Q: The target is a HypC/HybG/HupF family hydrogenase formation chaperone from the DPANN group.

Target sequence: MCFAIPGKVVEINNEDVTVDYQIEKRKVKNFLQLKIGDYVIVQGGFVIKKIPEKEALEALELITEN

Starting nanobody, numbered sequentially along the chain: QVQLQESGGGLVQAGGSLRVSCAASGRTFGIETMAWFRQAPGKEREFLAAMETDGSTFYGDSVRGRFTISRDYAKNSVDLQLDGLRPEDTAVYYCAAIVKEDPGRWGSSKTYWGQGTQVTVSS

The two are predicted to dock like this:
Amino acid sequence: MCFAIPGKVVEINNEDVTVDYQIEKRKVKNFLQLKIGDYVIVQGGFVIKKIPEKEALEALELITEN
Amino acid sequence: QVQLQESGGGLVQAGGSLRVSCAASGRTFGIETMAWFRQAPGKEREFLAAMETDGSTFYGDSVRGRFTISRDYAKNSVDLQLDGLRPEDTAVYYCAAIVKEDPGRWGSSKTYWGQGTQVTVSS
């Protein structure tokens, strides 16, 4: 049911990461190799994939309608 | 310390099935999530499926409907049933676990990876 919203990685401490969704930040788990600034898709409390910045920004414009 | 050992890989014809298993040993009490990934030569590691401690399951888009993750409590393993295999499924299949080293403390999680098991699908 949940709409898959891209989030931006803003904090990494080992496999615990903080993902920023503009209006909120979420602490999630990560199996992947991530860097601050990467855009990701999260499901079930963990990162399932990293997506290119261009794709993430296009998706976010559709969701936020800005 | 958590150790993960994959098994069940091999050579299979297109359209066939294979079951890969991931056995966890060592200090396994902190495992929160177990997952399967794969990596073909020249490609990034791809998420396939995950199971959380409450039994919830999640699947990557490319394999939804063909792969099934399950837990075998008798073997203390998390298995991935691979059905409808295609040549493009050829890869090394990796098991991973996220372990919370200090319950309740953010930043205490650590990922452990297995060595991988080769799955080769011939046409």
């Amino acid at each position: 049911m949940c709409f898959a919203i891209p989030g931006k990685v803003v904090e990494i401490n080992n496999e615990d990461v903080t993902v920023d969704y503009q209006i909120e930040k979420r602490k999630v788990k990560n199996f992947l190799q991530l860097k601050i600034g990467d855009y990701v898709i999260v499901q079930g409390g963990f990162v399932i994939k990293k997506i290119p910045e261009k794709e993430a920004l296009e998706a976010l414009e559709l969701i936020t309608e800005n | 310390q958590v150790q993960l050992q994959e098994s069940g890989g091999g050579l299979v014809q297109a359209g066939g099935s294979l079951r890969v298993s991931c056995a966890a040993s060592g200090r396994t009490f902190g495992i929160e999530t177990m997952a399967w990934f794969r990596q073909a030569p020249g490609k990034e590691r791809e998420f396939l499926a995950a199971m959380e401690t409450d039994g919830s399951t999640f699947y990557g888009d490319s394999v939804r409907g063909r792969f099934t993750i399950s837990r075998d409590y008798a073997k203390n393993s998390v298995d991935l049933q691979l059905d409808g295999l295609r040549p493009e499924d050829t890869a090394v299949y990796y098991c991973a676990a996220i372990v919370k080293e200090d319950p309740g403390r953010w930043g205490s999680s650590k990922t452990y990876w297995g060595q991988g098991t080769q799955v080769t699908v011939s046409s």

A: Every structure and outcome here comes from a computational prediction, and none from an assay.

Q: The starting nanobody is the template, the design to beat. Its F58, in CDR2, rests against the target's Q43, G44 and F46. What does F to Y at position 58 do?

A: The calculation has no real preference, so the template stays. Tyrosine keeps the aromatic ring and adds a hydroxyl, but the predicted pose is too uncertain to say what it touches.

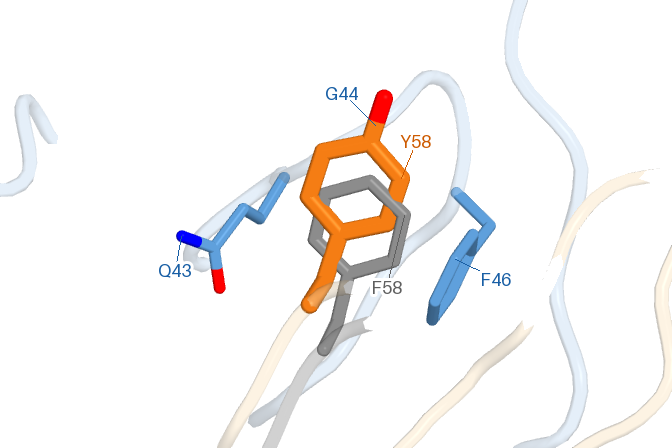
F to Y at position 58 near the target's Q43, G44 and F46, with the old side chain gray, the new one orange and target residues blue. The close-ups each come from a single predicted structure, whose polar contacts are dashed; some don't hold up in repeat predictions, and the text doesn't count them.

Q: What about F to N at position 58, with S to K at position 108? In CDR3, the backbone of S108 hydrogen-bonds to the target's D16.

A: This variant is disfavored and has no reliable pose. Asparagine may be a poor replacement for a ring lying against the target's F46, but the lysine could also be responsible.

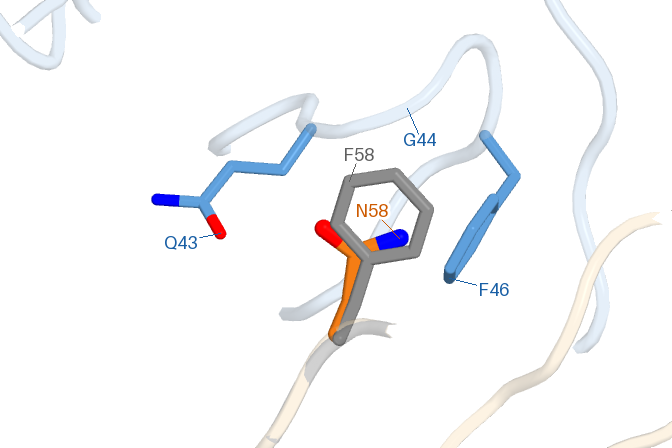
F to N at position 58, laid onto the template's pose, with the target's Q43, G44 and F46.

Q: I98 in CDR3 lies against the target's K29 and F31. How does I to R at position 98 fare?

A: It comes out about level and is not kept. Arginine retains those contacts, hydrogen-bonds to the backbone of the target's E15 and forms a salt bridge with D16. The salt bridge to K29 passes from the binder's E32 to its E52, while binder residues F47 and A50 lose the target's F46 as T33 and E52 reach it. Gains and losses may cancel.

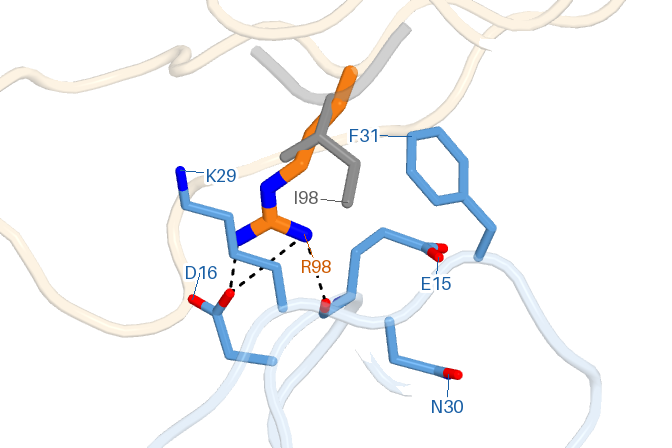
I to R at position 98, with the target's E15, D16, K29, N30 and F31.

Q: E32 in CDR1 forms a salt bridge with the target's K29. What follows from E to D at position 32?

A: The prediction hardly moves, and E32 stays. The shorter aspartate still pairs with K29 and sits against it, and the binder's E52 pairs with it too. Either acid appears to serve.

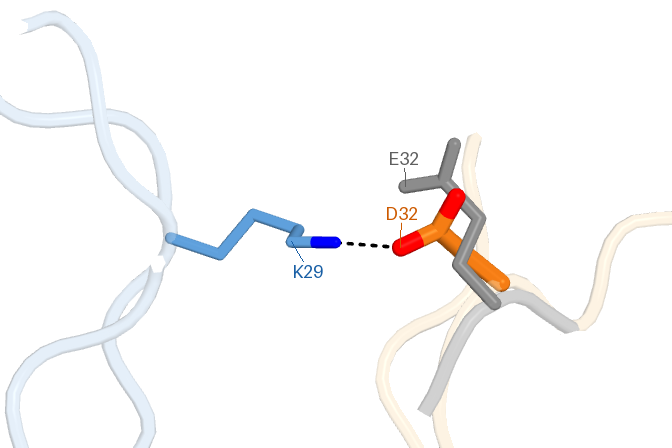
E to D at position 32, with the target's K29.

Q: Take W to A at position 106 and T to F at position 111, both in CDR3. W106 covers the target's E11, N13, D16, V17 and K27, while T111 touches E15 and F31.

A: The pair is neither favored nor disfavored, and is set aside. Alanine makes no lasting contact, and the new phenylalanine meets the target's K29 and F31. The pose shifts, with the binder's E32 losing its salt bridge and T33 and A35 leaving F31. The new ring might offset the missing tryptophan, so this does not show that W106 is dispensable.

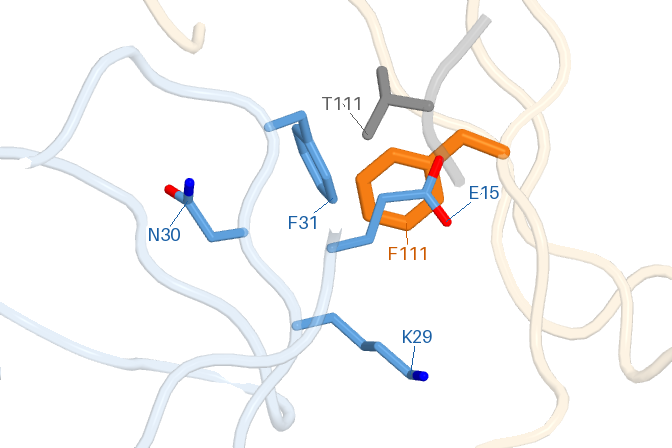
T to F at position 111, with the target's E15, K29, N30 and F31.

Q: Also in CDR3, A96 touches the target's F31 and K110 only grazes E15. What of A to G at position 96 with K to S at position 110?

A: Again the calculation is indifferent, and the template stands. Glycine hardly reaches F31, and serine stays at the fringe of E15. The binder's T33 gains contact with the target's F46, and T111 hydrogen-bonds to the backbone of N30, perhaps making up for the lost methyl group.

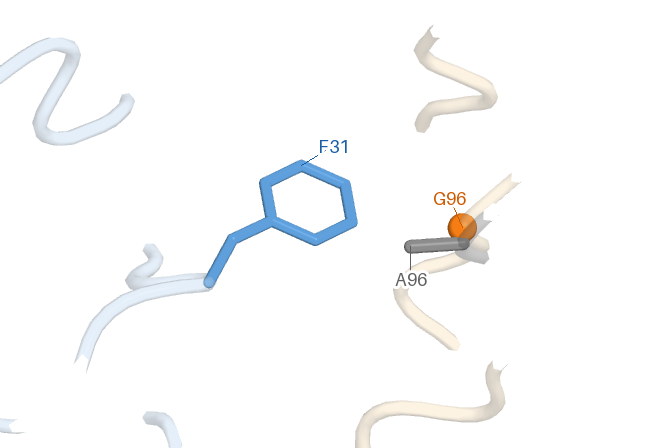
A to G at position 96, with the target's F31.

Q: Back at I98, against the target's K29 and F31, what does I to H at position 98 bring?

A: Histidine is favored by the calculation, and this variant becomes the template. It keeps both contacts and hydrogen-bonds to the backbone of the target's E15. The binder's T33 now hydrogen-bonds to K29, E52 takes over the salt bridge from E32, and S109 settles against E15. Arginine made that backbone bond without benefit, so the advantage may lie in how a compact ring fits among these neighbors.

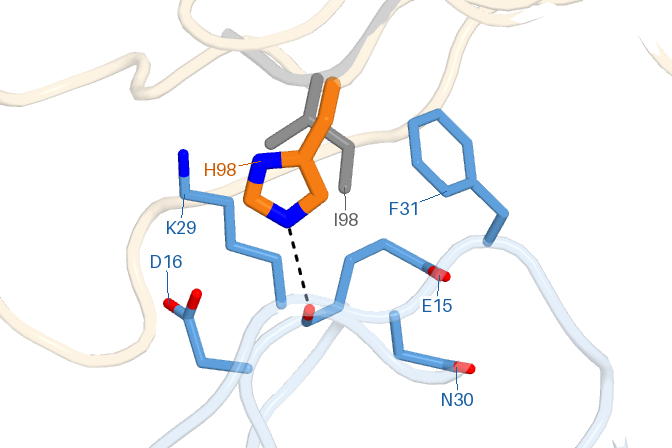
I to H at position 98, with the target's E15, D16, K29, N30 and F31.

Q: Consider F to L at position 58 with A to F at position 96. F58 lies on the target's Q43, G44 and F46, and A96 on F31.

A: The calculation disfavors them and gives no dependable pose. Leucine gives up a flat aromatic face, and phenylalanine may crowd F31 where alanine fits. Either could account for the result.

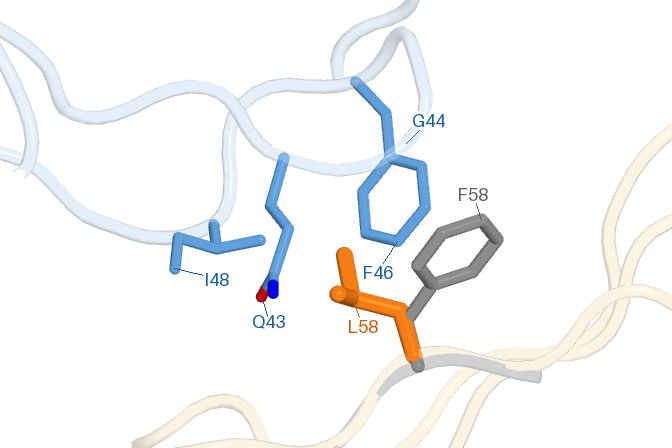
F to L at position 58, laid onto the template's pose, with the target's Q43, G44, F46 and I48.

Q: In CDR3, A97 brushes the target's F31, and the S108 backbone bonds to D16. How do A to G at position 97 and S to D at position 108 compare?

A: They are disfavored, with the binder's placement left uncertain. Aspartate could be repelled by the target's acidic E15 and D16, and glycine could loosen the loop. Lysine at 108 was also in a disfavored pair, so charge repulsion may not be the whole explanation.

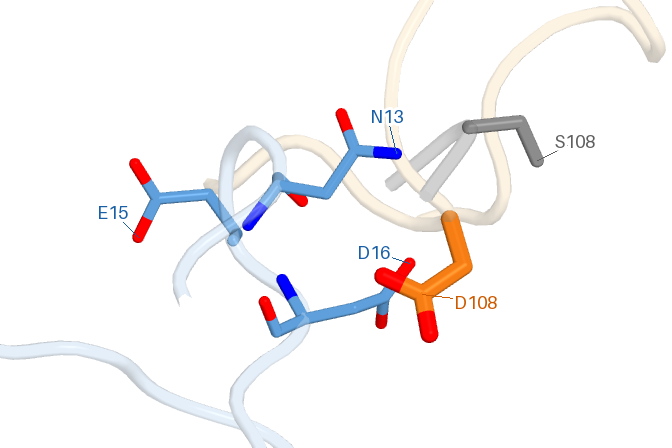
S to D at position 108, laid onto the template's pose, with the target's N13, E15 and D16.

Q: E52 in CDR2 now holds the salt bridge to the target's K29. What happens with E to Y at position 52?

A: On this template, tyrosine is disfavored. No trustworthy pose emerges, but removing K29's charged partner plausibly costs more than the ring returns in these surroundings.

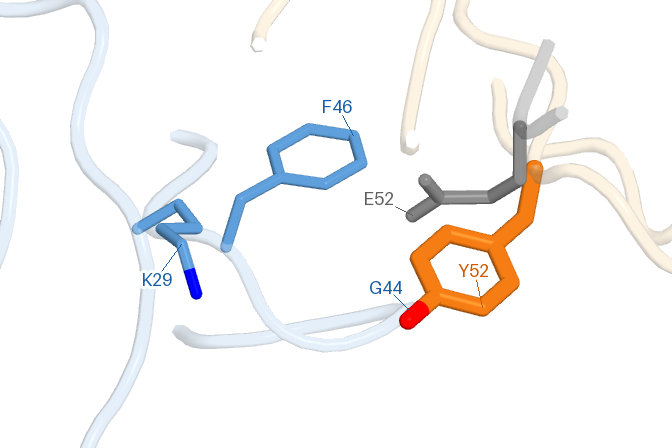
E to Y at position 52, with the target's K29, G44 and F46.

Q: Suppose S to F at position 109 comes with T to R at position 111. S109 hydrogen-bonds to the target's E15 and D16. T111 bonds to E15 and the N30 backbone, and touches F31.

A: The combination is disfavored, and its contacts cannot be read with confidence. Both substitutions replace a small hydroxyl side chain with a bulky one, which probably disrupts the close hydrogen bonding here.

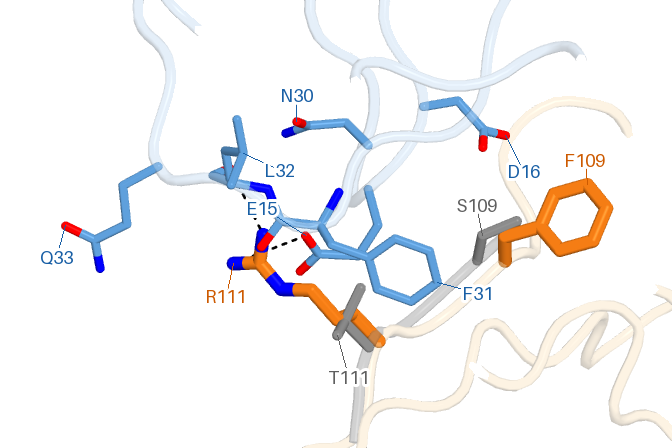
T to R at position 111 and S to F at position 109, with the target's E15, D16, N30, F31, L32 and Q33.

Q: And K to R at position 110 with T to S at position 111? K110 skims the target's E15, while T111 contacts E15, N30 and F31.

A: This variant is strongly favored by the calculation and becomes the template. Arginine lies against the target's N14. Serine keeps the E15 hydrogen bond and the F31 contact, though not the bond to N30, and the binder's E32 regains its salt bridge with K29. A longer reach at 110 and less bulk at 111 may seat the loop better, but neither can be credited alone.

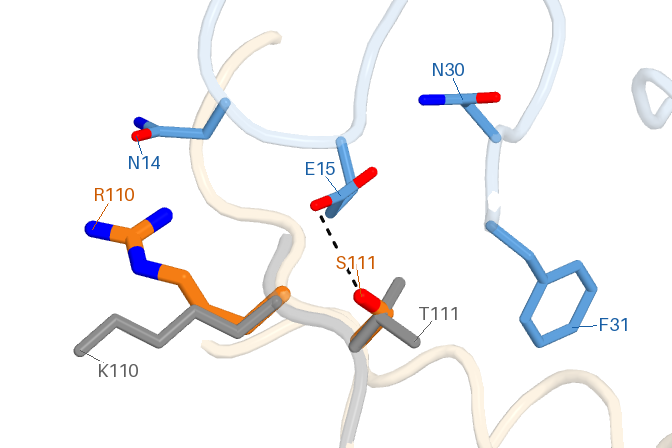
T to S at position 111 and K to R at position 110, with the target's N14, E15, N30 and F31.

Q: A50 in CDR2 sits against the target's F46. What is the effect of A to D at position 50?

A: The calculation strongly disfavors it. The binder adopts a different pose, in which aspartate touches and hydrogen-bonds to the target's Q43. Burying a charge against F46 would be costly, which likely drives the move.

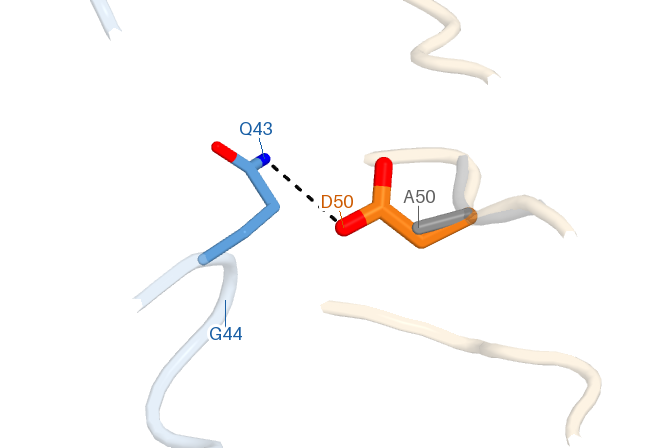
A to D at position 50, with the template laid onto the new pose and the target's Q43 and G44 drawn.

Q: What about F to Y at position 58 with H to I at position 98? F58 contacts the target's G44 and F46. H98 now touches E15, K29 and F31 and bonds to the N30 backbone.

A: The result is roughly a tie, so F58 and H98 remain. Tyrosine covers the same residues as phenylalanine. Isoleucine keeps only K29 and F31, while the binder's S111 leaves F31 and gains a backbone hydrogen bond to E15. Histidine's earlier advantage may depend on its neighbors, or tyrosine may mask its loss.

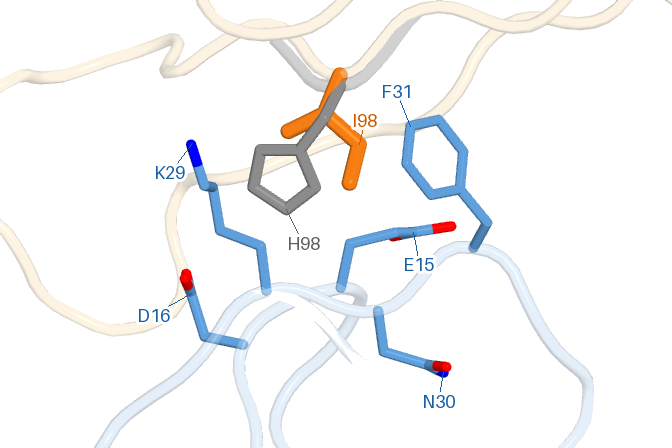
H to I at position 98, with the target's E15, D16, K29, N30 and F31.

Q: T33 in CDR1 hydrogen-bonds to the target's K29 and touches F31, and E52 pairs with K29. How does T to L at position 33 do with E to Y at position 52?

A: Together they are favored, giving a new template. Leucine spans the target's F31 and F46. Tyrosine lies against K29, G44 and F46 and hydrogen-bonds to the G44 backbone. The binder's Y59 backbone bonds to Q43, and H98 moves its hydrogen bond from the N30 backbone to that of E15. Tyrosine alone was disfavored earlier, so it may need leucine to complete a hydrophobic patch, though the intervening changes at 110 and 111 could also matter.

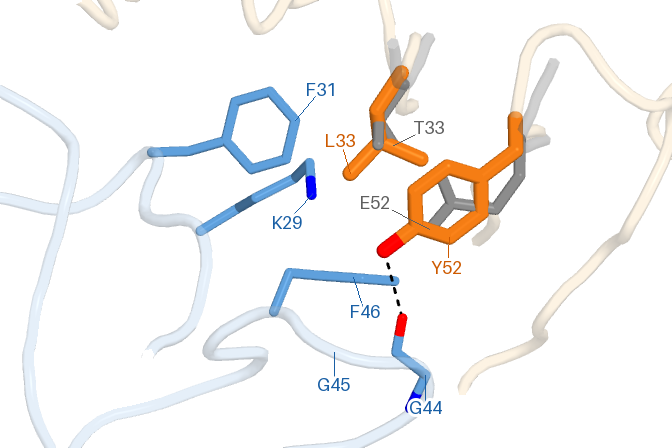
E to Y at position 52 and T to L at position 33, with the target's K29, F31, G44, G45 and F46.

Q: With Y52 against the target's K29, G44 and F46, what does Y to T at position 52 do?

A: Threonine is disfavored, so tyrosine stays. The short side chain has no stable contact with the target. The binder also loses Y59's bond to Q43, H98's contact with N30 and S111's with F31. This suggests that tyrosine's reach helps hold the wider interface in place.

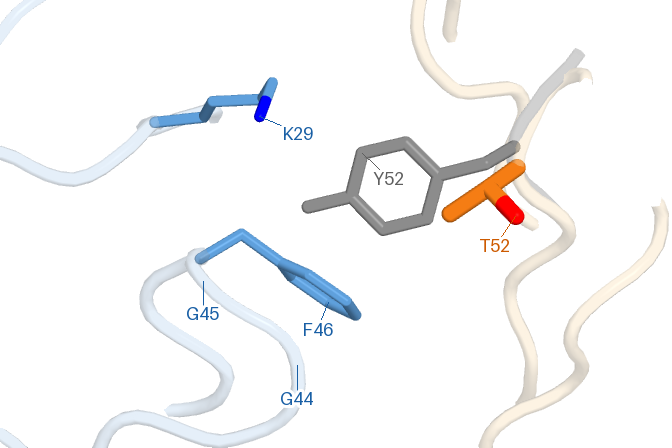
Y to T at position 52, with the target's K29, G44, G45 and F46.

Q: Which design is best overall?

A: The one carrying L33, Y52, H98, R110 and S111. The calculation strongly favors it over the start, and its interface is predicted with confidence.

Its sequence: QVQLQESGGGLVQAGGSLRVSCAASGRTFGIELMAWFRQAPGKEREFLAAMYTDGSTFYGDSVRGRFTISRDYAKNSVDLQLDGLRPEDTAVYYCAAHVKEDPGRWGSSRSYWGQGTQVTVSS

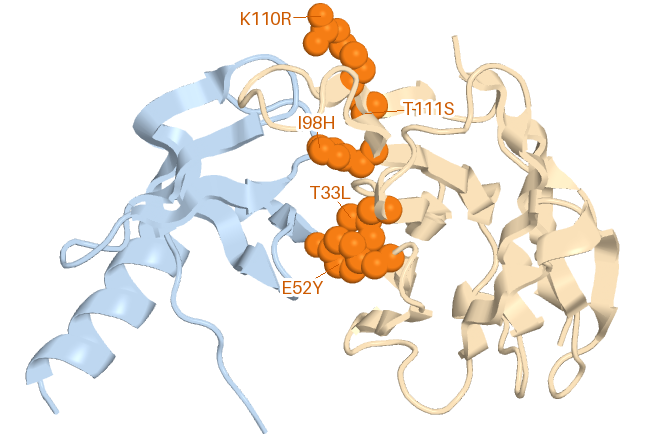
The final complex, with the target pale blue, the binder pale orange and side chains that differ from the start as orange spheres.

Q: What does this target want from a binder?

A: The predictions favor a largely hydrophobic cover for the target's F31 and F46. The binder's L33 bridges them, with A35, F37, A96 and W113 around F31, and F47, A50, Y52 and F58 around F46. Position 50 appears to need a small, uncharged side chain, and either F or Y serves at 58. Tyrosine at 52 is favored in the design that also has L33.

Along the target's N14 to D16, the predictions favor hydrogen bonds from the binder's backbone at 107 to 109 and from the serines at 109 and 111, with R110 against N14 and W106 alongside. Histidine suits position 98, between the target's E15 and F31, although its edge over isoleucine is not consistent.

The clearest things to avoid are aspartate at 50 and, beside L33, shrinking Y52 to threonine. A nonaromatic residue at 58, bulk at 96 or 109, arginine at 111, glycine at 97 and charge at 108 are also suspect, but each appears only in disfavored pairs. Extra salt bridges do not by themselves improve predicted binding.